Student: The target is small ribosomal subunit protein eS19 from Thermococcus kodakarensis: MATVYDVPGDLLVERVAKALKEVPEIKPPEWAPFVKTGRHKERLPEQEDWWYYRVASVFRKVYIDGPVGIERLRTWYGGRKNRGHAPEHFYKAGGSIIRKALQQLEAAGFVQKVPGEGRIVTPKGQSFLDKIATELKKELEEQIPELKKY

The starting nanobody, numbered sequentially, is: DVQLVESGGGLVQPGGSLRLSCAASGFTFTTLAMGWFRQAPGKEREFIGAIRVSGGSTYYAVSEKGRFTISRDNSKNTLYLQMNSLRPEDTAVYYCAAFVSYYNRNGQLNYDIYWGQGTLVTVSS

Structure prediction before any mutation:
Amino acid sequence: MATVYDVPGDLLVERVAKALKEVPEIKPPEWAPFVKTGRHKERLPEQEDWWYYRVASVFRKVYIDGPVGIERLRTWYGGRKNRGHAPEHFYKAGGSIIRKALQQLEAAGFVQKVPGEGRIVTPKGQSFLDKIATELKKELEEQIPELKKY
Amino acid sequence: DVQLVESGGGLVQPGGSLRLSCAASGFTFTTLAMGWFRQAPGKEREFIGAIRVSGGSTYYAVSEKGRFTISRDNSKNTLYLQMNSLRPEDTAVYYCAAFVSYYNRNGQLNYDIYWGQGTLVTVSS
């Protein structure tokens, strides 16, 4: 039995994103295709997948850092990397996507609010994530035998 | 600082027309897709449509009935919403939005929406 802590975060997020496509409360808002930069065009599947990746990422972050508030999540997802054109603070602003992701996770029963503390994963959410982590770890052990700990 | 400032709202009679403007500053206007949302009292914010960075291609929400037109003027850093055949149910606060992407401190690509303060449109006889 593995947990979220036992697997690489980027690989787990990928697998969780795929699993979330089967969760009816998790669905891309109609505006989701437009949050890409205008100089960079994405394929339609990538546009749909980015929403599920963001929700999966937020889900994992709440698991690891919960209880966690919106302000701390905004800081974590905020960026300062700028190679010339946009003001640095522009990338810090906004929590609309994080808030929408949390709303969908709450609607699915995976995350709940704790008054005054922020968000935590529910037992249902913990089980969902740990099940996927267990499956992912098993697959990685088939590819990298050292993970079996002989 | 990044600012999106909507203007052009006001009182208009049913059947009338109104043109909203969104003045953008603090970023390179031509690098972001932009759009319009609205929020009626007691309701969730509703997507109206968006316009892509290049070429002026527009998209309108499935619920949109073809009465609104989105355009942008890159020389003035301004986004427009032309609203025709207005009805009382169009009464709402209208918000300009910029759709942004950036790399966070972990080197990962992230996405967000930047909002203006909104402009009130009231449609009543």
């Amino acid at each position: 039995m593995a947990t979220v802590y036992d697997v690489p975060g980027d690989l787990l997020v990928e697998r969780v994103a795929k699993a979330l496509k089967e969760v009816p409360e998790i669905k891309p808002p109609e505006w989701a295709p437009f949050v890409k930069t205008g100089r960079h065009k994405e394929r339609l599947p990538e546009q749909e997948d980015w929403w599920y990746y963001r929700v999966a990422s937020v889900f994992r972050k709440v698991y690891i850092d919960g209880p966690v508030g919106i302000e701390r999540l905004r800081t974590w997802y905020g960026g300062r990397k700028n190679r010339g054109h946009a003001p640095e603070h522009f990338y810090k602003a906004g929590g609309s996507i994080i808030r929408k992701a949390l709303q969908q996770l709450e609607a699915a029963g995976f995350v709940q609010k704790v008054p005054g503390e922020g968000r935590i994963v529910t037992p249902k959410g913990q089980s969902f994530l740990d099940k996927i982590a267990t499956e992912l770890k098993k697959e990685l052990e088939e590819q990298i035998p050292e993970l079996k700990k002989y | 600082d990044v600012q999106l400032v909507e203007s052009g709202g006001g009182l208009v009679q049913p059947g009338g027309s109104l043109r909203l403007s969104c003045a953008a500053s603090g970023f390179t206007f031509t690098t972001l897709a932009m759009g319009w949302f609205r929020q009626a009292p007691g309701k969730e914010r509703e997507f109206i449509g968006a316009i892509r960075v290049s070429g002026g291609s527009t998209y309108y929400a499935v619920s949109e009935k073809g009465r609104f037109t989105i355009s942008r003027d890159n020389s003035k850093n301004t986004l427009y919403l032309q609203m025709n055949s207005l009805r009382p149910e169009d009464t709402a606060v209208y918000y300009c939005a910029a759709f942004v992407s950036y790399y966070n401190r972990n080197g990962q690509l992230n996405y967000d929406i930047y909002w203006g303060q909104g402009t009130l449109v009231t449609v009543s006889s």

Tutor: All structures and binding outcomes here are computed predictions, not measurements.

Student: How does binding shift, if at all, with p.Thr31Ile, p.Asn110Asp, p.Tyr111Phe and p.Tyr114Ile in the binder?

Tutor: Predicted binding shifts sharply upward, and this mutant becomes the parent. In CDR3, Asp110 turns a hydrogen bond with target Arg54 into a salt bridge, plausibly a better match for that positive charge. Phe111 still rests against target Val35 and Trp50, while positions 31 and 114 make little or no contact. The pose also moves, and no swap can take sole credit.

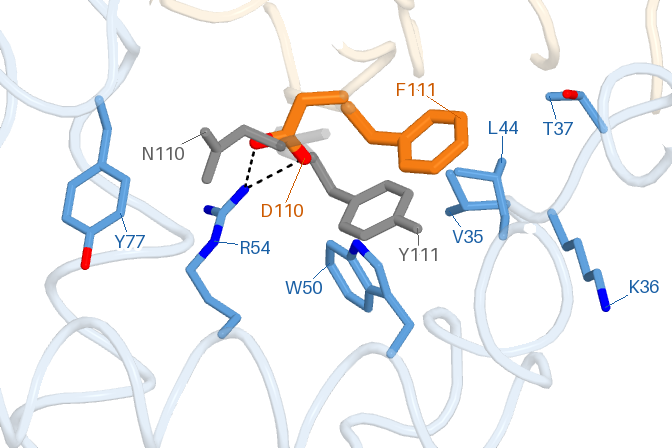
Swaps p.Tyr111Phe and p.Asn110Asp near target Val35, Trp50 and Arg54, with old side chains gray, new ones orange and target residues blue. In every panel, a dashed line is a polar contact in that particular model; some don't hold up in repeat predictions, and the text doesn't count them.

Student: Will p.Arg52Trp and p.Asp112Gly let the binder engage more strongly?

Tutor: No, far less strongly in the prediction, with no reliable pose. In the parent, CDR2's Arg52 hydrogen-bonds to the backbone of target Phe34, and Asp112 to target Tyr91 and the Gly94 backbone. Glycine has no side chain to offer, which may contribute.

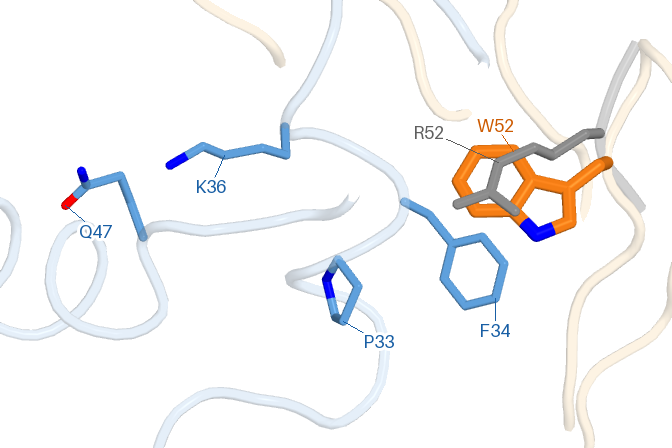
Swap p.Arg52Trp with target Pro33, Phe34 and Lys36.

Student: What's the verdict on p.Thr28Gln and p.Asp110Trp?

Tutor: Neutral: predicted binding is about unchanged, so the parent stays. Trp110 trades the salt bridge for packing against target Arg54, Tyr77 and Ile98, while CDR1's Gln28 gains a backbone hydrogen bond to target Asn82. These gains may offset the lost charge pair.

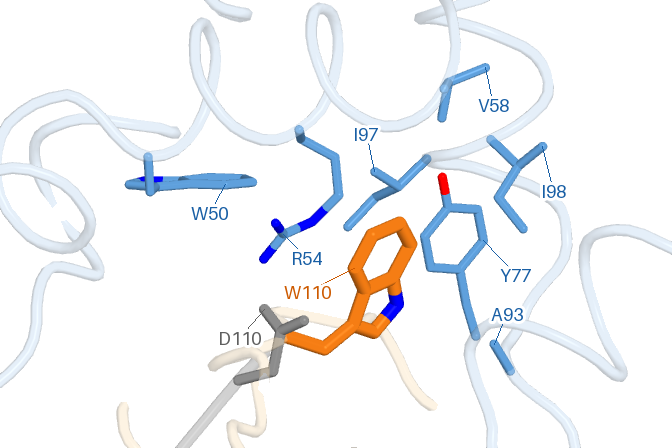
Swap p.Asp110Trp with target Arg54, Tyr77 and Ile98.

Student: How does binding shift with p.Ala50His, p.Arg52Ile and p.Tyr102Leu?

Tutor: It is predicted to shift downward. His50 and Ile52 reach target Thr37 in an altered pose, but CDR3's Leu102 only grazes the target. Tyr102 hydrogen-bonds to the backbone of target Tyr77 and lies against Gly78, Gly79 and Tyr91, so its hydroxyl and flat ring may be missed.

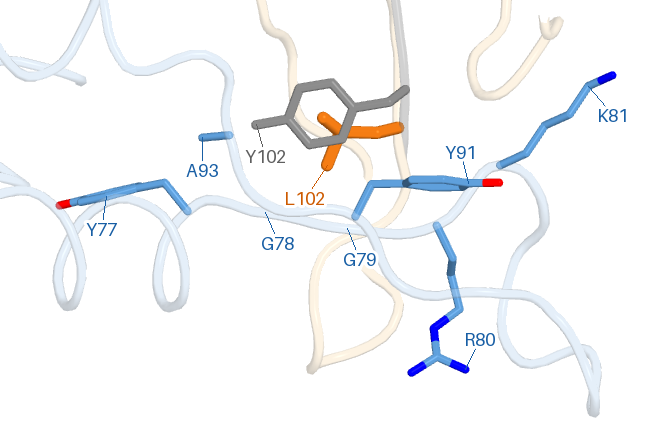
Swap p.Tyr102Leu with target Tyr77, Gly78, Gly79 and Tyr91.

Student: Will p.Ser57Arg, p.Asn104Asp, p.Leu109Lys and p.Asp110Asn strengthen engagement?

Tutor: No, modelled binding weakens. Neutral Asn110 reduces the salt bridge with target Arg54 to a hydrogen bond, a plausible cost. Lys109 reaches target Thr37, positions 57 and 104 stay marginal, and binder Arg52 now sits near target Lys36, another positive charge.

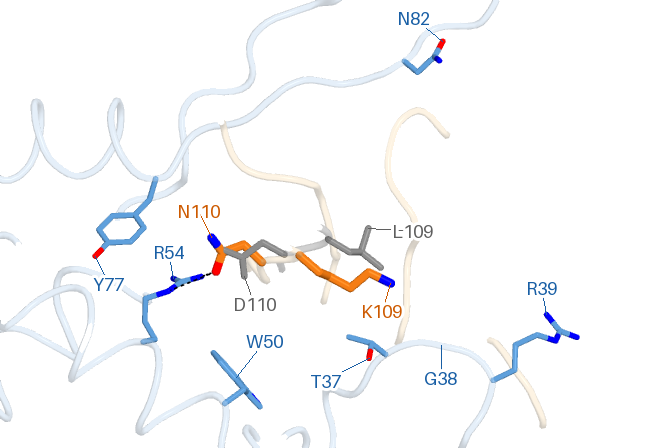
Swaps p.Asp110Asn and p.Leu109Lys with target Thr37 and Arg54.

Student: What's the verdict on p.Ile51Lys, p.Arg52Ile and p.Asn104Leu?

Tutor: Unfavourable, with much weaker predicted binding. Ile52 still touches target Phe34 but cannot supply arginine's hydrogen bond, and Lys51 finds no steady partner. Although Leu104 meets target Tyr77, the pose moves and framework Glu44 loses its salt bridge to target Lys100.

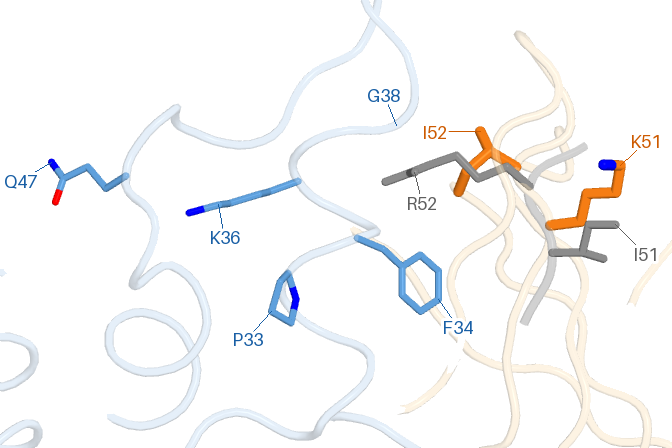
Swaps p.Arg52Ile and p.Ile51Lys with target Phe34 and Lys36.

Student: Does binding shift with p.Phe29Leu, p.Asn106Tyr and p.Leu109Pro?

Tutor: It shifts slightly upward in the prediction, giving a new parent. In CDR1, Leu29 packs against target Lys81 and Tyr91 as phenylalanine does. Tyr106 only brushes target Trp76, and Pro109 has no steady contact, so the contacts don't explain this small gain.

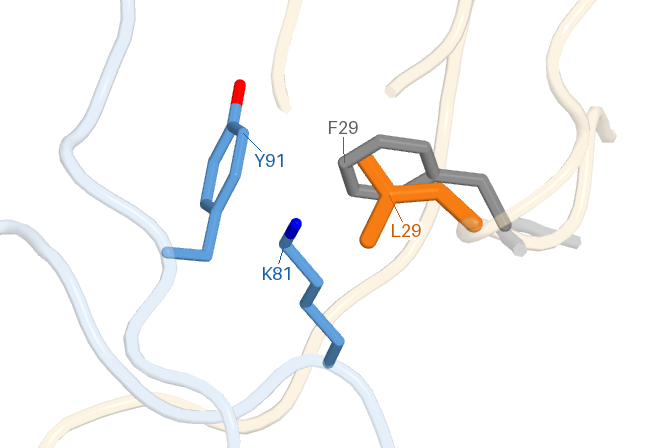
Swap p.Phe29Leu with target Lys81 and Tyr91.

Student: Will p.Phe99Arg, p.Asn104Asp and p.Phe111Tyr make the binder hold more strongly?

Tutor: No, predicted binding is far weaker, and the pose is uncertain. The parent's CDR3 residues Phe99 and Phe111 both cover target Trp31 and Val35. A charged arginine probably suits that nonpolar patch poorly, though its effect isn't isolated.

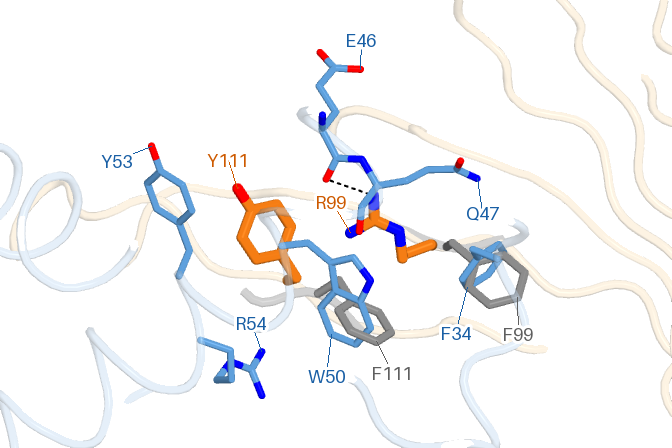
Swaps p.Phe111Tyr and p.Phe99Arg, with the parent overlaid on the new pose, and target Phe34, Trp50 and Arg54.

Student: What's the verdict on p.Leu29Phe and p.Pro109Tyr?

Tutor: Unfavourable: computed binding drops steeply. Phe29 keeps the same partners, while Tyr109 presses against target Lys36, Thr37 and Arg39. Salt bridges from binder Asp1 and Glu44 to target Lys81 and Lys100 disappear. Since an earlier parent accommodates Phe29, the bulky tyrosine is the likelier cause.

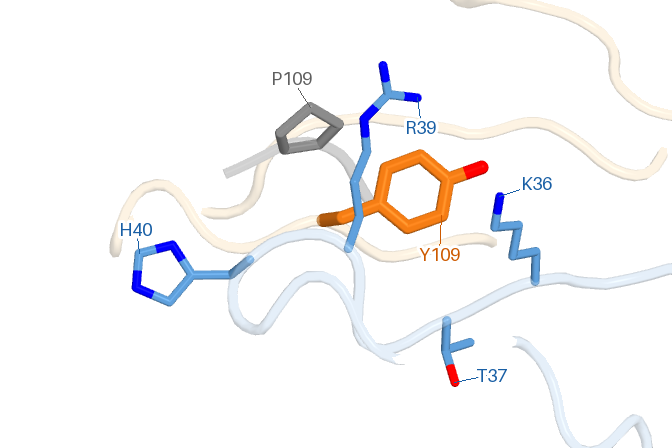
Swap p.Pro109Tyr with target Lys36, Thr37 and Arg39.

Student: How does binding shift with p.Tyr59Met, p.Tyr102Val, p.Arg105Met and p.Phe111Leu?

Tutor: Far downward, according to the prediction. Val102 and Met105 give up hydrogen bonds to the target backbone at Tyr77 and Trp76, and Leu111 loses target Trp31 and Ile97. Met59 keeps target Phe34, but the pose moves. The CDR3 losses may add up.

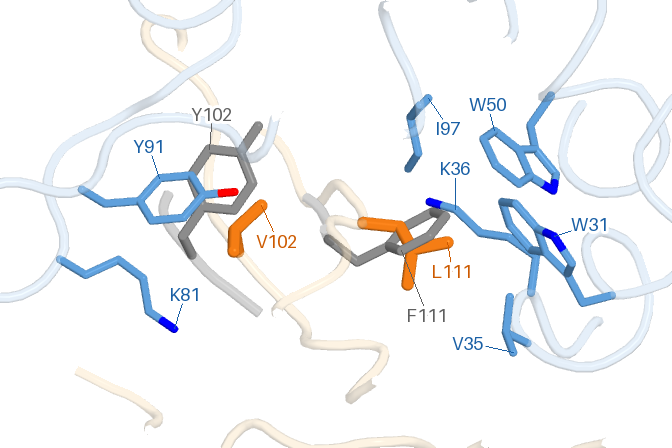
Swaps p.Phe111Leu and p.Tyr102Val with target Trp31, Val35, Trp50 and Tyr91.

Student: Will p.Tyr59Leu, p.Phe99Ile, p.Arg105Phe and p.Asp112His tighten engagement?

Tutor: No, it is expected to be much weaker. In a changed pose, Leu59 loses target Phe34, Ile99 loses target Trp31, and Phe105 leaves target Trp76 for Phe90. His112 lacks aspartate's hydrogen bonds to target Tyr91 and Gly94. The new packing apparently fails to compensate.

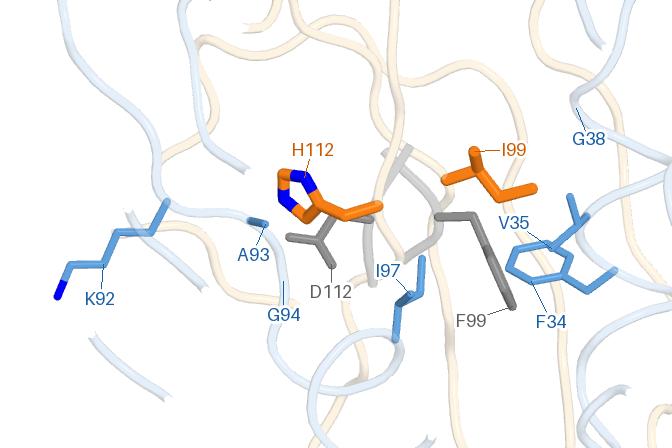
Swaps p.Asp112His and p.Phe99Ile with target Phe34, Val35, Ala93 and Gly94.

Student: What's the verdict on p.Thr30Ser and p.Ala50Leu?

Tutor: Favourable: predicted binding improves, and this mutant becomes the parent. Position 30 has no steady contact either way. CDR2's Leu50 meets target Phe34 as alanine does, while binder Ala33 and Arg52 stop packing there. The larger nonpolar side chain may cover that ring better, though the swaps aren't tested separately.

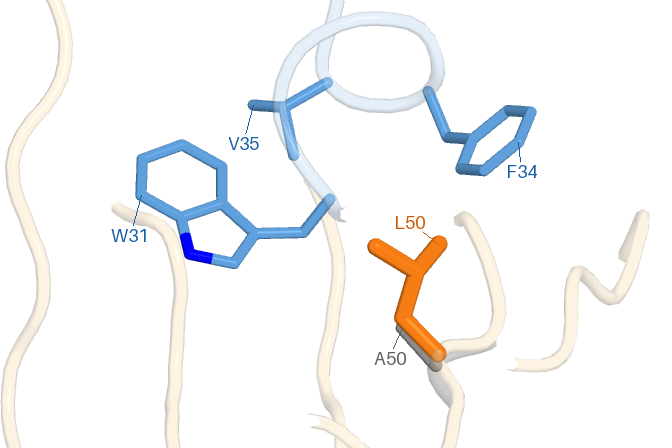
Swap p.Ala50Leu with target Trp31, Phe34 and Val35.

Student: Which way, if any, does binding shift with p.Arg52Asn, p.Phe99Pro and p.Arg105Tyr?

Tutor: Steeply downward in the prediction, without a dependable pose. Asn52 removes a positive charge near target Lys36, but Pro99 removes the ring covering target Trp31 and Val35 and may distort CDR3. Tyr105 also replaces an arginine that hydrogen-bonds to the backbone of target Trp76.

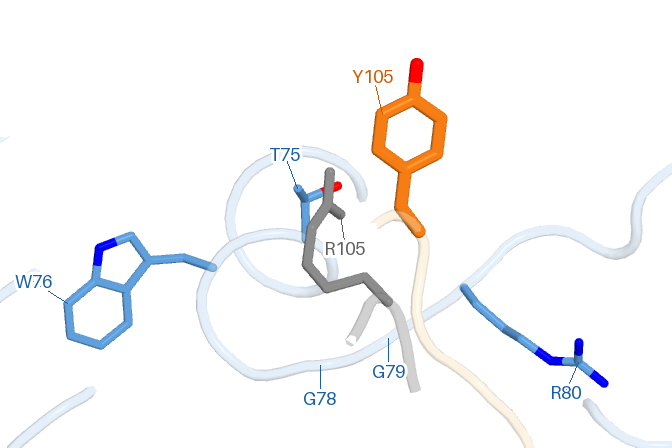
Swap p.Arg105Tyr with target Thr75, Trp76 and Gly78.

Student: Will p.Leu32Asn, p.Leu50Ala, p.Asn104Asp and p.Ile114Tyr let it engage more strongly?

Tutor: No, far less strongly as modelled. Tyr114 gains a hydrogen bond to the backbone of target Lys92, yet binder Tyr102 loses its packing against target Tyr91, and Asp112 its hydrogen bond there. Ala50 offers target Phe34 less surface, while positions 32 and 104 remain peripheral. The losses seem to outweigh the gains.

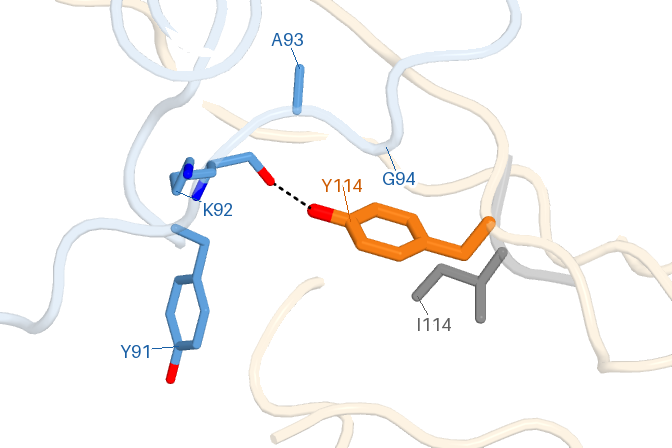
Swap p.Ile114Tyr with target Tyr91, Lys92 and Gly94.

Student: What's the verdict on p.Phe99Tyr, p.Tyr102Arg and p.Pro109Ser?

Tutor: Unfavourable, with far weaker predicted binding and no trustworthy pose. Pro109 only skims target Arg39, so suspicion falls on the other swaps. One adds a hydroxyl to the ring facing target Trp31 and Val35, and the other removes the ring lying along target Gly78 and Gly79.

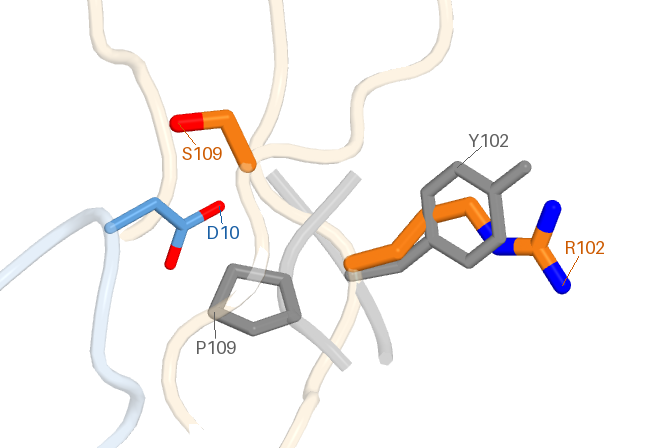
Swaps p.Tyr102Arg and p.Pro109Ser, with the parent overlaid on the new pose, and target Asp10.

Student: How does binding shift with p.Leu50Ala, p.Phe99Arg, p.Asn104Asp and p.Pro109Lys?

Tutor: Computed binding shifts far downward. The binder repositions, and both Arg99 and framework Phe47 lose target Trp31. Ala50 still touches target Phe34, while Asp104 and Lys109 make little or no contact. Again, charge at position 99 seems ill suited to this nonpolar surface.

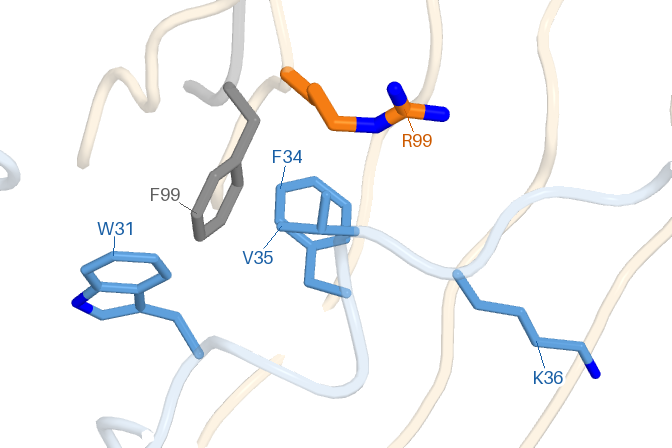
Swap p.Phe99Arg with target Trp31, Phe34 and Val35.

Student: Will p.Phe111Val and p.Ile113Leu strengthen engagement?

Tutor: No, predicted binding is about as strong, so the parent stays. Val111 keeps target Val35 and Trp50, and Leu113 moves from target Ile97 to Ser96. Both lose target Trp31, but binder Leu50 now reaches it, which may compensate.

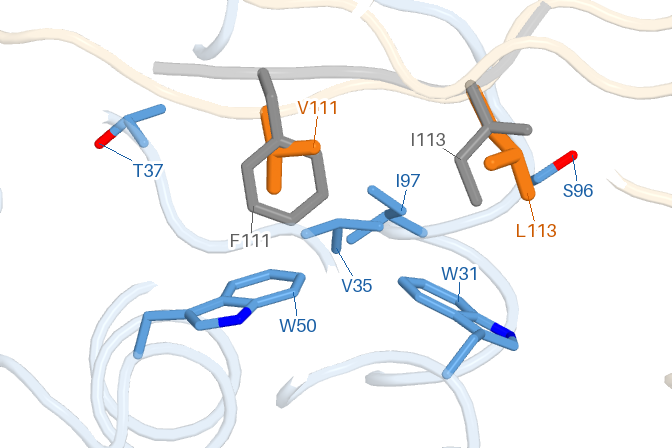
Swaps p.Phe111Val and p.Ile113Leu with target Trp31, Val35, Trp50 and Ser96.

Student: Which design comes out best overall?

Tutor: The current parent, predicted to bind far better than the start, with a confidently modelled interface. It carries p.Phe29Leu, p.Thr30Ser, p.Thr31Ile, p.Ala50Leu, p.Asn106Tyr, p.Leu109Pro, p.Asn110Asp, p.Tyr111Phe and p.Tyr114Ile.

Its sequence is: DVQLVESGGGLVQPGGSLRLSCAASGFTLSILAMGWFRQAPGKEREFIGLIRVSGGSTYYAVSEKGRFTISRDNSKNTLYLQMNSLRPEDTAVYYCAAFVSYYNRYGQPDFDIIWGQGTLVTVSS

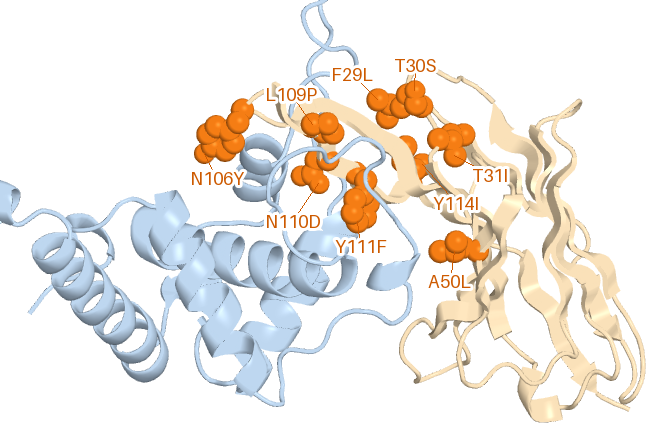
The final complex, with the target pale blue, the binder pale orange and side chains that differ from the start as orange spheres.

Student: What does this target want from a binder?

Tutor: The predictions favour nonpolar cover for target Trp31, Phe34, Val35 and Trp50, supplied by binder Phe37, Phe47, Leu50, Tyr59, Phe99, Phe111 and Ile113. The last two tolerate valine and leucine together.

They also favour matched polar partners. Binder Asp1, Glu44 and Asp110 pair with target Lys81, Lys100 and Arg54, though tryptophan packing may substitute at 110. Binder Tyr102 and Arg105 hydrogen-bond to the target backbone, and Asp112 to target Tyr91 and Gly94.

They disfavour mutants that replace binder Arg52, Phe99, Tyr102, Arg105 or Asp112, or that introduce Asp104 or Tyr109, although each of those swaps comes with others, so individual blame remains an inference.